The binder, an antibody Fv, covered a mostly helical patch on a redoxin family protein from Xanthomonadaceae. All structures and binding effects here were a model's predictions, not measurements.

Target: MLVEFWTYTCSNCLNVAPYVHQWHARYAPQGLRVIGVHTPEFAHEGLPGNVRKAIARLDITWPVVQDNQYRIWNAWGNRFWPALYLLDRQGRVVYRHYGEGDYARTESEIQRLLASP

Starting binder: VH: EVQLQESGPSLVKPSQTLSLTCSVTGDSVTSGLWSWIRKFPGNKLEYMGYIFSDISTNYHPSLKSRISITRDTSKNQHYLQLSSVTTEDTATYYCANTGLKYWGEGTLVTVSA VL: DIVLTQSPATLSVTPGDSVSLSCRASQSIDRILHWYQQKSHESPRLLIKYMFVLESGIPSRFSGSGSGTDFTLSINSVETEDFGMYFCQQNNEDSYTFGGGTKLEIK

Predicted starting complex, target first:
């Protein structure tokens, strides 16, 4: 499972989005589950209508949960937008990345996880 | 599969309102974004605007005073109205879905006296 | 408005050639750039979304690259079915604009 913390006004999140699109398209048929956690930076970002419109504009086809009260953010100890967390089949975090970059490393970790029994 | 089809008049007189219908099959107009795009003579494409599932709209700033996009959920259609047309509004008009993946066949509208 | 400038306006090639089509944005657009093909008398066809994500059913000879303001569509070994118009498009929030297009034609 790949979990992304994001908000739709975050420029760095928008720079990561093409790679999340590519990984979803390439690896979802192989069993990768992608989940977006939308945690607002500003109050208007938490409005459900604004998030749904952003999901449509960005053609996001994976599930997105709204974390308006920071409950998921705090439970995961997250401190950054964007943040990527890769979980194994037991729900353990086996890789994490904060911010942009390291896309080849992240993809390699996805591939390694999908090859694991 | 999503399919879209434009319909409406092919000739409109200056100062009149251009009205087009987009009929949608394979998806619901209550889901996502539904867009209008036009292609001018000379191959220039212009995004005109969209209607979103909550009926909110977004319009190109240059068209904002003249454009209206609406929908009818019972017919699964969305509509373009463009008022006060001039010959500069002559174009092929397309409707498209969220992400601009599925497009209608397009309909040529000529604005002429 | 974000202006997308495509170059060249026309590109004449022989089947089997490899080509690159340029799209330049008037300001940074955070990789939210898409590529479309339009053949004569057809509707536009989405090839690549988000700069480099190939749409389902699009041949792997198509690829996209770039960053910031400079973006490229590449076609390795052009086939006869590839001739036509190519447009770039961006949709940053409520701003949707298209480039002026590049015509790919047989030499």
């Amino acid at each position: 499972m790949l979990v992304e913390f994001w908000t739709y006004t975050c420029s760095n999140c928008l720079n990561v989005a093409p790679y999340v699109h590519q990984w979803h398209a390439r690896y979802a048929p192989q069993g990768l589950r992608v989940i977006g956690v939308h945690t607002p930076e500003f109050a208007h970002e938490g409005l459900p209508g604004n998030v749904r419109k952003a999901i449509a504009r960005l053609d996001i086809t994976w599930p997105v949960v709204q974390d308006n009260q920071y409950r998921i953010w705090n439970a995961w100890g997250n401190r950054f937008w964007p943040a990527l967390y890769l979980l194994d089949r037991q729900g353990r975090v086996v890789y994490r990345h904060y911010g942009e970059g390291d896309y080849a490393r992240t993809e390699s970790e996805i591939q390694r996880l999908l090859a694991s029994p | 599969e999503v399919q879209l089809q434009e319909s409406g008049p092919s000739l409109v007189k200056p100062s009149q309102t251009l009205s087009l219908t987009c009929s949608v099959t394979g998806d619901s107009v209550t889901s996502g974004l539904w867009s209008w795009i036009r292609k001018f003579p000379g191959n220039k494409l212009e995004y005109m605007g969209y209607i979103f599932s909550d009926i909110s709209t977004n319009y190109h700033p240059s068209l904002k005073s003249r454009i209206s996009i609406t929908r009818d959920t019972s017919k699964n259609q969305h509509y373009l109205q463009l008022s006060s047309v001039t010959t500069e509004d002559t174009a092929t008009y397309y409707c498209a879905n969220t992400g601009l993946k599925y497009w209608g066949e397009g309909t040529l509208v000529t604005v002429s006296a | 408005d974000i202006v997308l400038t495509q170059s060249p306006a026309t590109l004449s090639v022989t089947p089997g050639d490899s080509v690159s089509l340029s799209c330049r944005a008037s300001q940074s657009i955070d990789r939210i750039l898409h590529w479309y093909q339009q053949k004569s008398h057809e509707s536009p066809r989405l090839l690549i979304k988000y700069m480099f994500v190939l749409e389902s059913g699009i041949p792997s000879r198509f690829s996209g690259s770039g960053s910031g303001t400079d973006f490229t569509l590449s076609i390795n070994s052009v086939e006869t079915e590839d001739f036509g118009m190519y447009f770039c498009q961006q949709n940053n929030e409520d701003s949707y604009t298209f480039g002026g297009g590049t015509k790919l034609e047989i030499k």

The patch spanned target S11 to Q22 and G49 to D59. Binder residues are marked HC (heavy chain) or LC (light chain) and numbered sequentially along each chain; unmarked residues are the target's. Each candidate was made from the template, the best design so far.

## Candidate 1

LC V53M changed a CDR-L2 valine resting on P18, and LC N91D a CDR-L3 asparagine hydrogen-bonded to the R57 backbone. The model suggested far lower affinity than the template's. No reliable pose emerged, and either edit could have been responsible.

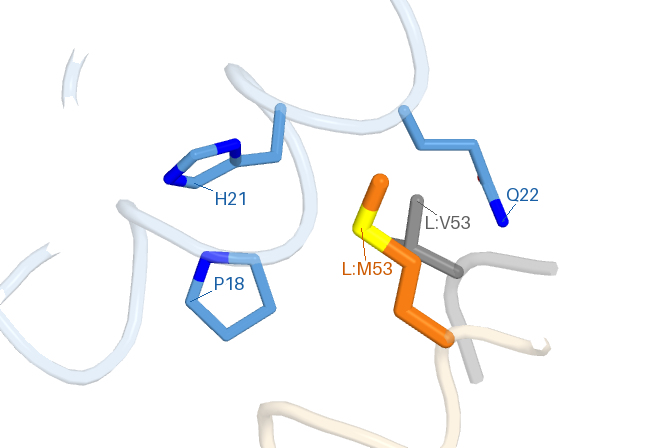
LC V53M near P18, H21 and Q22, with the old side chain gray, the new one orange and target residues blue. Dashes in these pictures mark polar contacts in a single prediction; a bond that most other predictions lack is treated as absent in the text.

## Candidate 2

HC S56A removed a CDR-H2 hydroxyl bonded to K53, while LC V53I enlarged the valine on P18. Predicted binding deteriorated sharply. The binder could not be placed with confidence, perhaps because of the missing hydrogen bond or the added bulk.

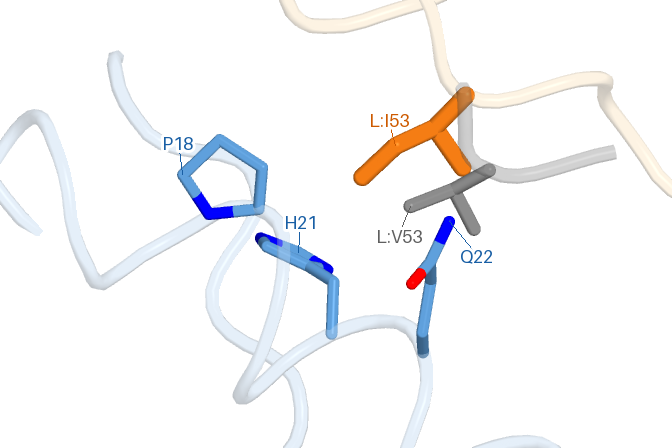
LC V53I beside target P18, H21 and Q22.

## Candidate 3

HC Y50S shortened a CDR-H2 tyrosine that grazed K53, and LC I32Y replaced a CDR-L1 isoleucine lying against L14. The predicted call was much weaker binding. The pose was uncertain; a tyrosine may have crowded L14, but the HC edit could equally have mattered.

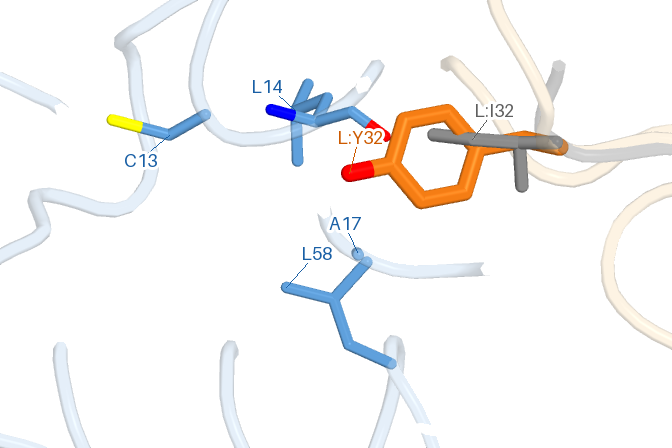
LC I32Y overlaid on the earlier pose, with target C13, L14, A17 and L58.

## Candidate 4

LC I32V trimmed the residue on L14, and LC V53F put a ring in place of the valine on P18. This variant was expected to bind far less tightly than the template. Again no dependable pose formed. All three larger residues at LC 53 had fared badly, hinting at limited room, though none was tried alone.

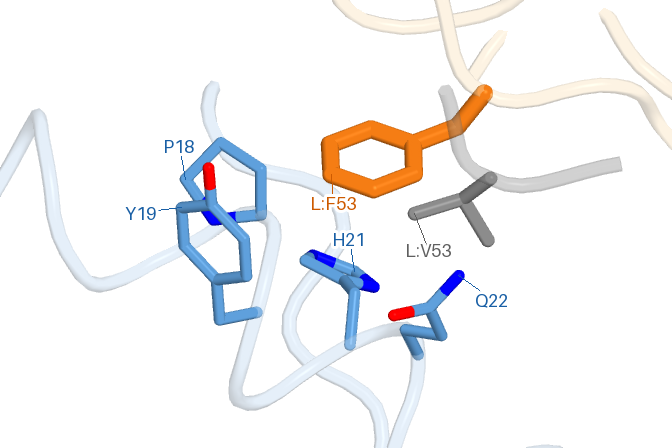
LC V53F with target P18, Y19, H21 and Q22.

## Candidate 5

LC D30L replaced a CDR-L1 aspartate that hydrogen-bonded to S11 and touched both S11 and L14. The binder was predicted to hold the target more avidly, and it became the template.

Leucine gave up the hydrogen bond but still packed against both residues, probably suiting the nonpolar L14 better than a charge had. LC R31 traded its Y19 bond for one to the N15 backbone, LC I32 left L14, and CDR-L3 gained contacts with R57.

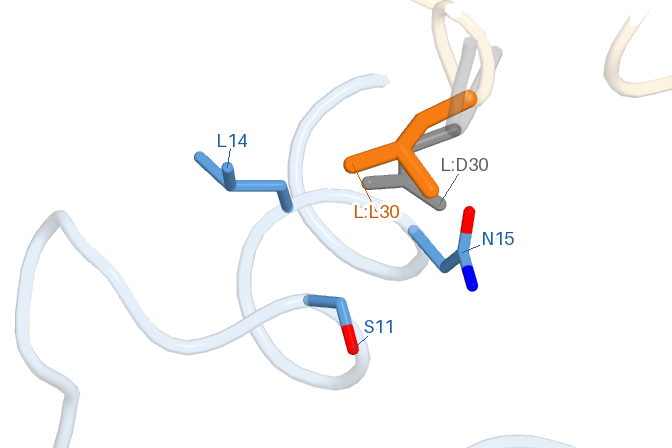
LC D30L next to target S11, L14 and N15.

## Candidate 6

LC F52I changed a CDR-L2 ring lying across P18, Y19 and Q22, and LC Y96D a CDR-L3 tyrosine that only brushed R57. In the computational screen the pair strengthened binding, and both edits were carried forward.

LC I52 kept P18 and Y19 and bonded to Q22 through its own backbone. LC D96 formed a salt bridge with R57, which also gained HC Y50 packing and a bond from the LC E93 backbone. Pairing the arginine's charge plausibly helped, although the edits were not separated.

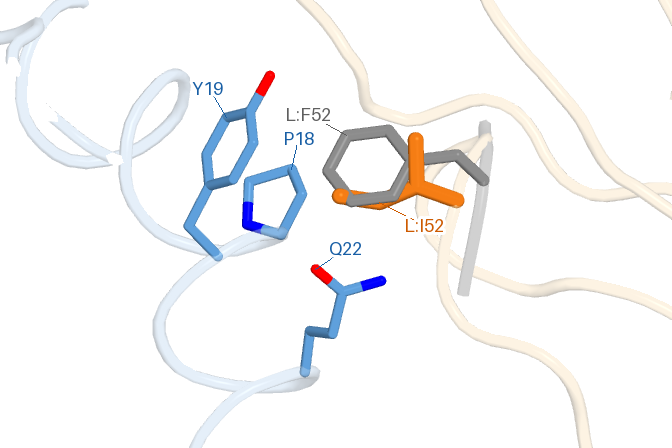
LC F52I against target P18, Y19 and Q22.

## Candidate 7

LC R31K replaced a CDR-L1 arginine that touched N15 and P18, bonded to the N15 backbone and formed a salt bridge with E100. LC E93Q neutralized a CDR-L3 residue whose backbone bonded to R57. The model put affinity higher than before, making this the template.

Lysine kept the packing and bonded to Y19 in place of N15 and E100, while LC Q93 retained the backbone bond. These contacts did not clearly explain the gain or assign it to either edit.

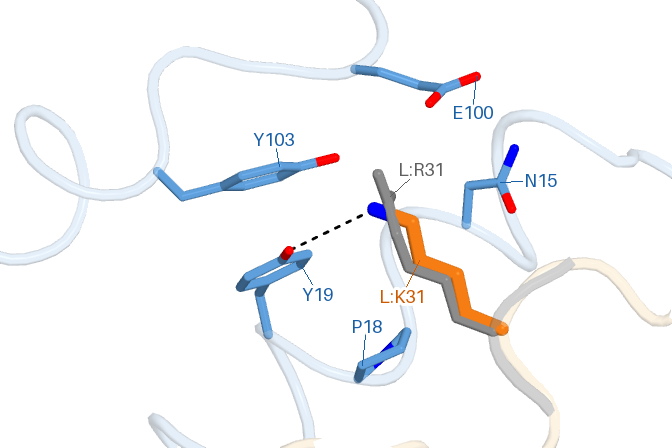
LC R31K among target N15, P18, Y19, E100 and Y103.

## Candidate 8

LC Y50F removed the hydroxyl from a CDR-L2 tyrosine that packed against P18, H21 and L58 and bonded to the L58 backbone. Predicted binding persisted about unchanged, and the template kept tyrosine. Phenylalanine preserved the packing, suggesting that the hydrogen bond added little.

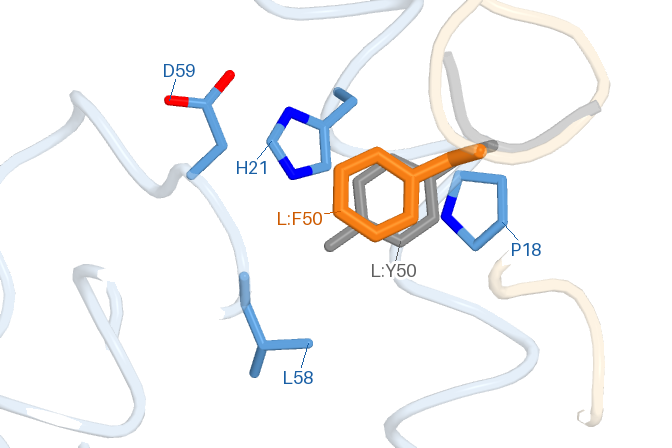
LC Y50F with target P18, H21, L58 and D59.

## Candidate 9

HC Y50R replaced the tyrosine now lying on R57, and LC D94S a CDR-L3 aspartate at the edge of R57's reach. The modelled call was greatly weakened binding.

Neither new residue held a steady contact, and HC L33 and LC Q93 lost R57. Adding positive charge and removing negative charge beside an arginine probably disfavored the interface.

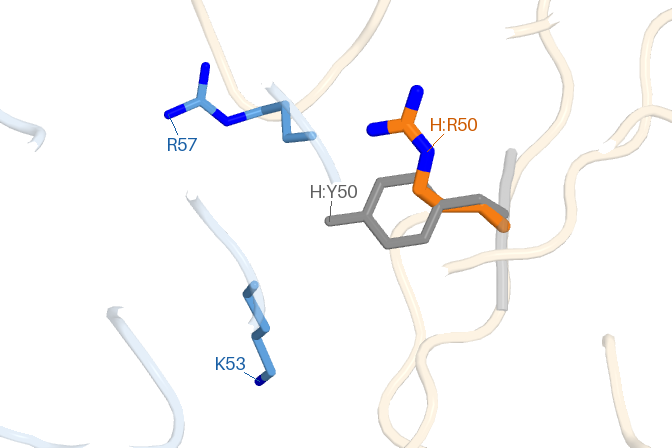
HC Y50R near target K53 and R57.

## Candidate 10

HC Y50W enlarged the ring on R57, and LC L30K put a charge where leucine met S11 and L14. The variant was expected to bind much less tightly than the template.

Tryptophan reached K53 as well as R57, lysine added N15, and HC D54 gained a salt bridge with K53. The extra contacts did not explain the drop, though a charge against L14 may have been costly.

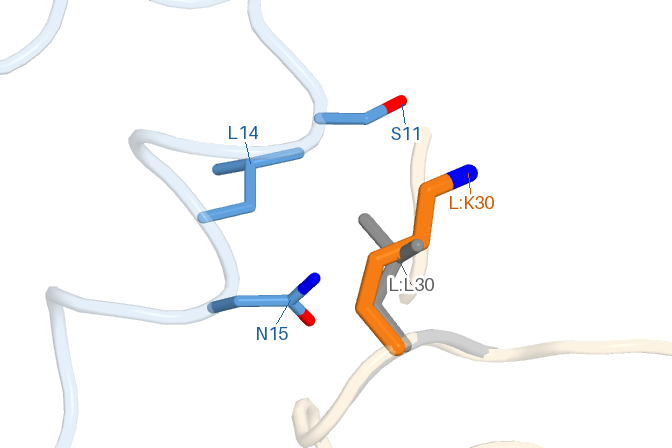
LC L30K beside target S11, L14 and N15.

## Candidate 11

LC L30K again replaced the leucine on S11 and L14, this time with LC Y50R at the ring on P18, H21 and L58. The binder was predicted to attach far less avidly. It found no convincing pose, possibly because both edits put charges against largely nonpolar surface.

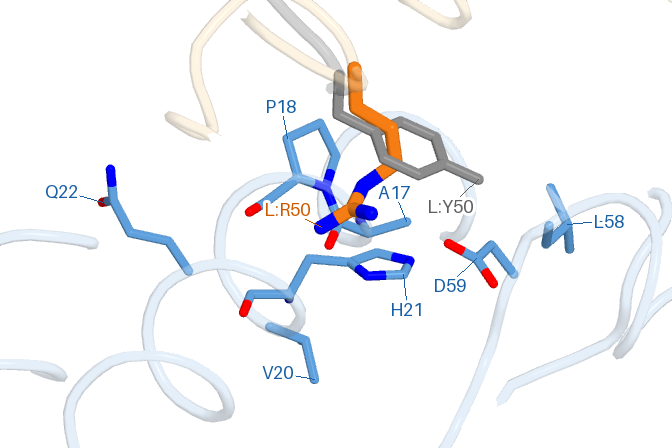
LC Y50R overlaid on the earlier pose, with target residues including P18, H21, L58 and D59.

## Candidate 12

LC I52F and LC D96Y restored the starting residues, replacing the isoleucine at P18, Y19 and Q22 and the aspartate paired with R57. The screen predicted weaker binding.

Both rings packed against the target, but the Q22 hydrogen bond and R57 salt bridge disappeared, as did HC Y50's contact with R57 and LC K31's bond to Y19. Packing apparently could not replace those interactions.

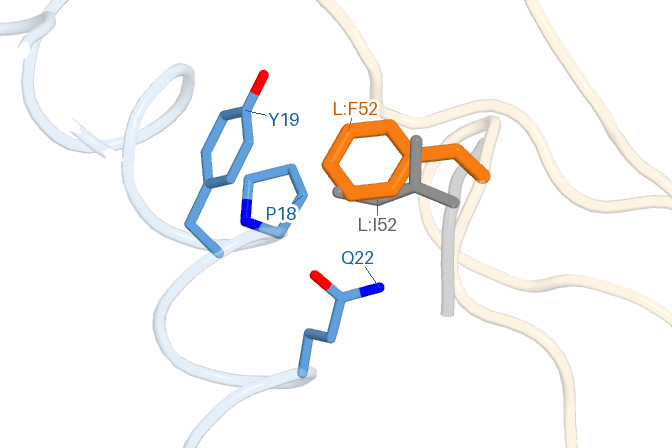
LC I52F against target P18, Y19 and Q22.

## Candidate 13

LC D96E lengthened R57's salt-bridge partner by one methylene. The model suggested lower affinity than the template's.

Glutamate made no lasting target contact, and HC Y50 and LC Q93 also lost R57. Charge alone seemed insufficient, with aspartate's shorter reach fitting the site better.

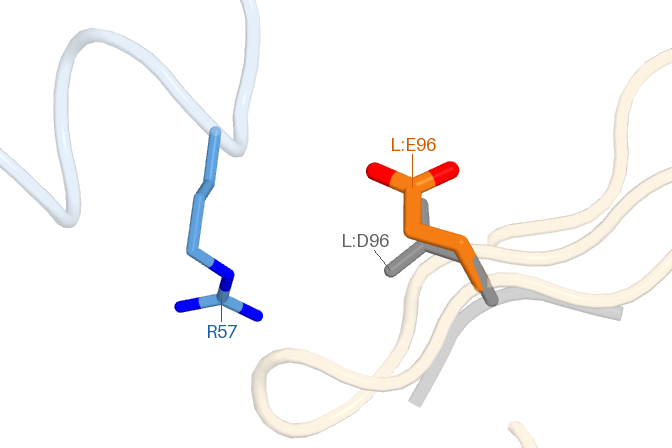
LC D96E near target R57.

## Candidate 14

LC N91D, now alone, changed an asparagine that bonded to R57 through its own backbone and also bonded to the R57 backbone. Predicted binding deteriorated severely.

No trustworthy pose remained. Asparagine can donate a hydrogen bond to a backbone carbonyl, whereas aspartate cannot and may be repelled. This edit could also have accounted for candidate 1.

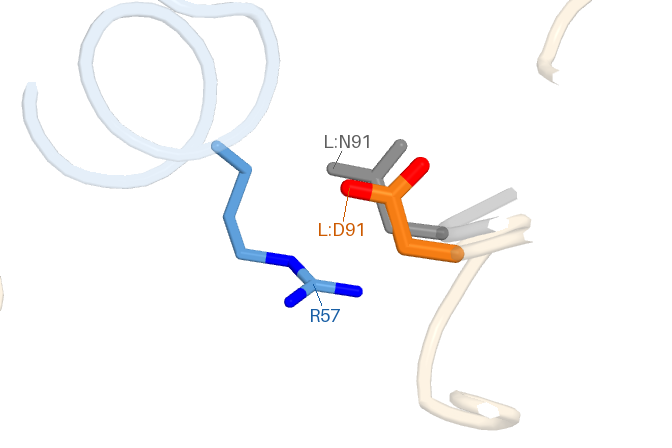
LC N91D overlaid on the earlier pose, with target R57.

## Candidate 15

HC G99S added a side chain to a CDR-H3 glycine just touching D59, and LC N91S shortened the asparagine bonded to R57. The computed call was far weaker binding.

HC S99 packed against D59. LC S91 kept its own backbone bond but lost the one to the R57 backbone. That loss fitted the aspartate result, though HC G99S may have contributed.

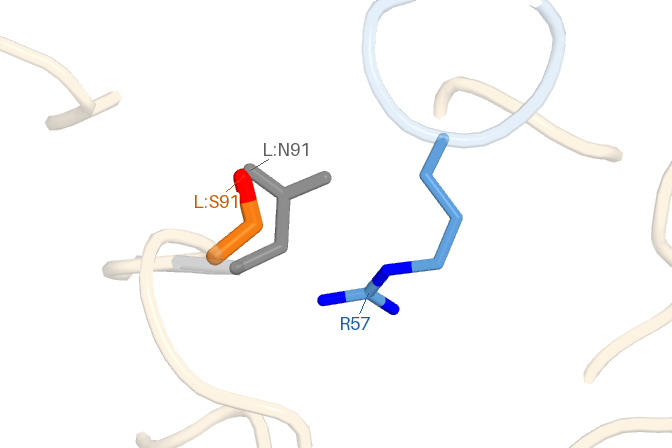
LC N91S beside target R57.

## The best design

Candidate 7 was the best overall, carrying LC D30L, R31K, F52I, E93Q and Y96D. It had a confidently modelled interface and was predicted to bind far better than the start.

Final binder: VH: EVQLQESGPSLVKPSQTLSLTCSVTGDSVTSGLWSWIRKFPGNKLEYMGYIFSDISTNYHPSLKSRISITRDTSKNQHYLQLSSVTTEDTATYYCANTGLKYWGEGTLVTVSA VL: DIVLTQSPATLSVTPGDSVSLSCRASQSILKILHWYQQKSHESPRLLIKYMIVLESGIPSRFSGSGSGTDFTLSINSVETEDFGMYFCQQNNQDSDTFGGGTKLEIK

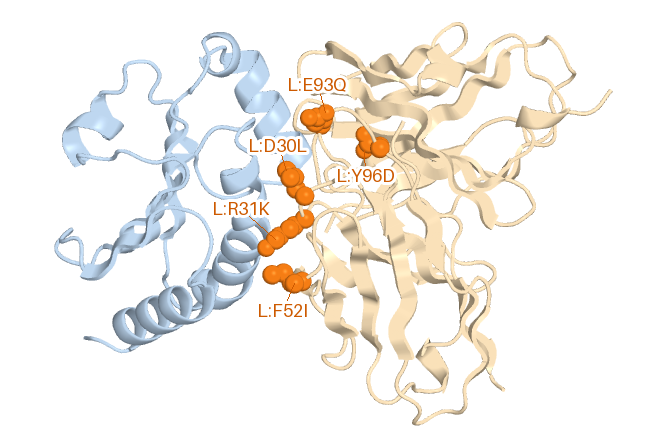
The final complex, with the target pale blue, the binder pale orange and the changed side chains as orange spheres.

The predictions favored a binder built around target R57, with a short acid at LC 96, asparagine at LC 91 and a backbone bond from LC 93. They also favored leucine at LC 30 against L14 and an aromatic ring at LC 50 against P18, H21 and L58, with its hydroxyl optional. LC I52 and LC K31 suited the P18 and Y19 surface, though each arrived with another edit. HC L33, F52, S56 and T98 covered R52, K53, A56 and R57.

The clearest things to avoid were aspartate at LC 91 and glutamate at LC 96. On evidence from paired edits only, the predictions also disfavored larger residues at LC 53, positive charge at LC 30 or LC 50, and the replacements tried for LC I32 and HC Y50.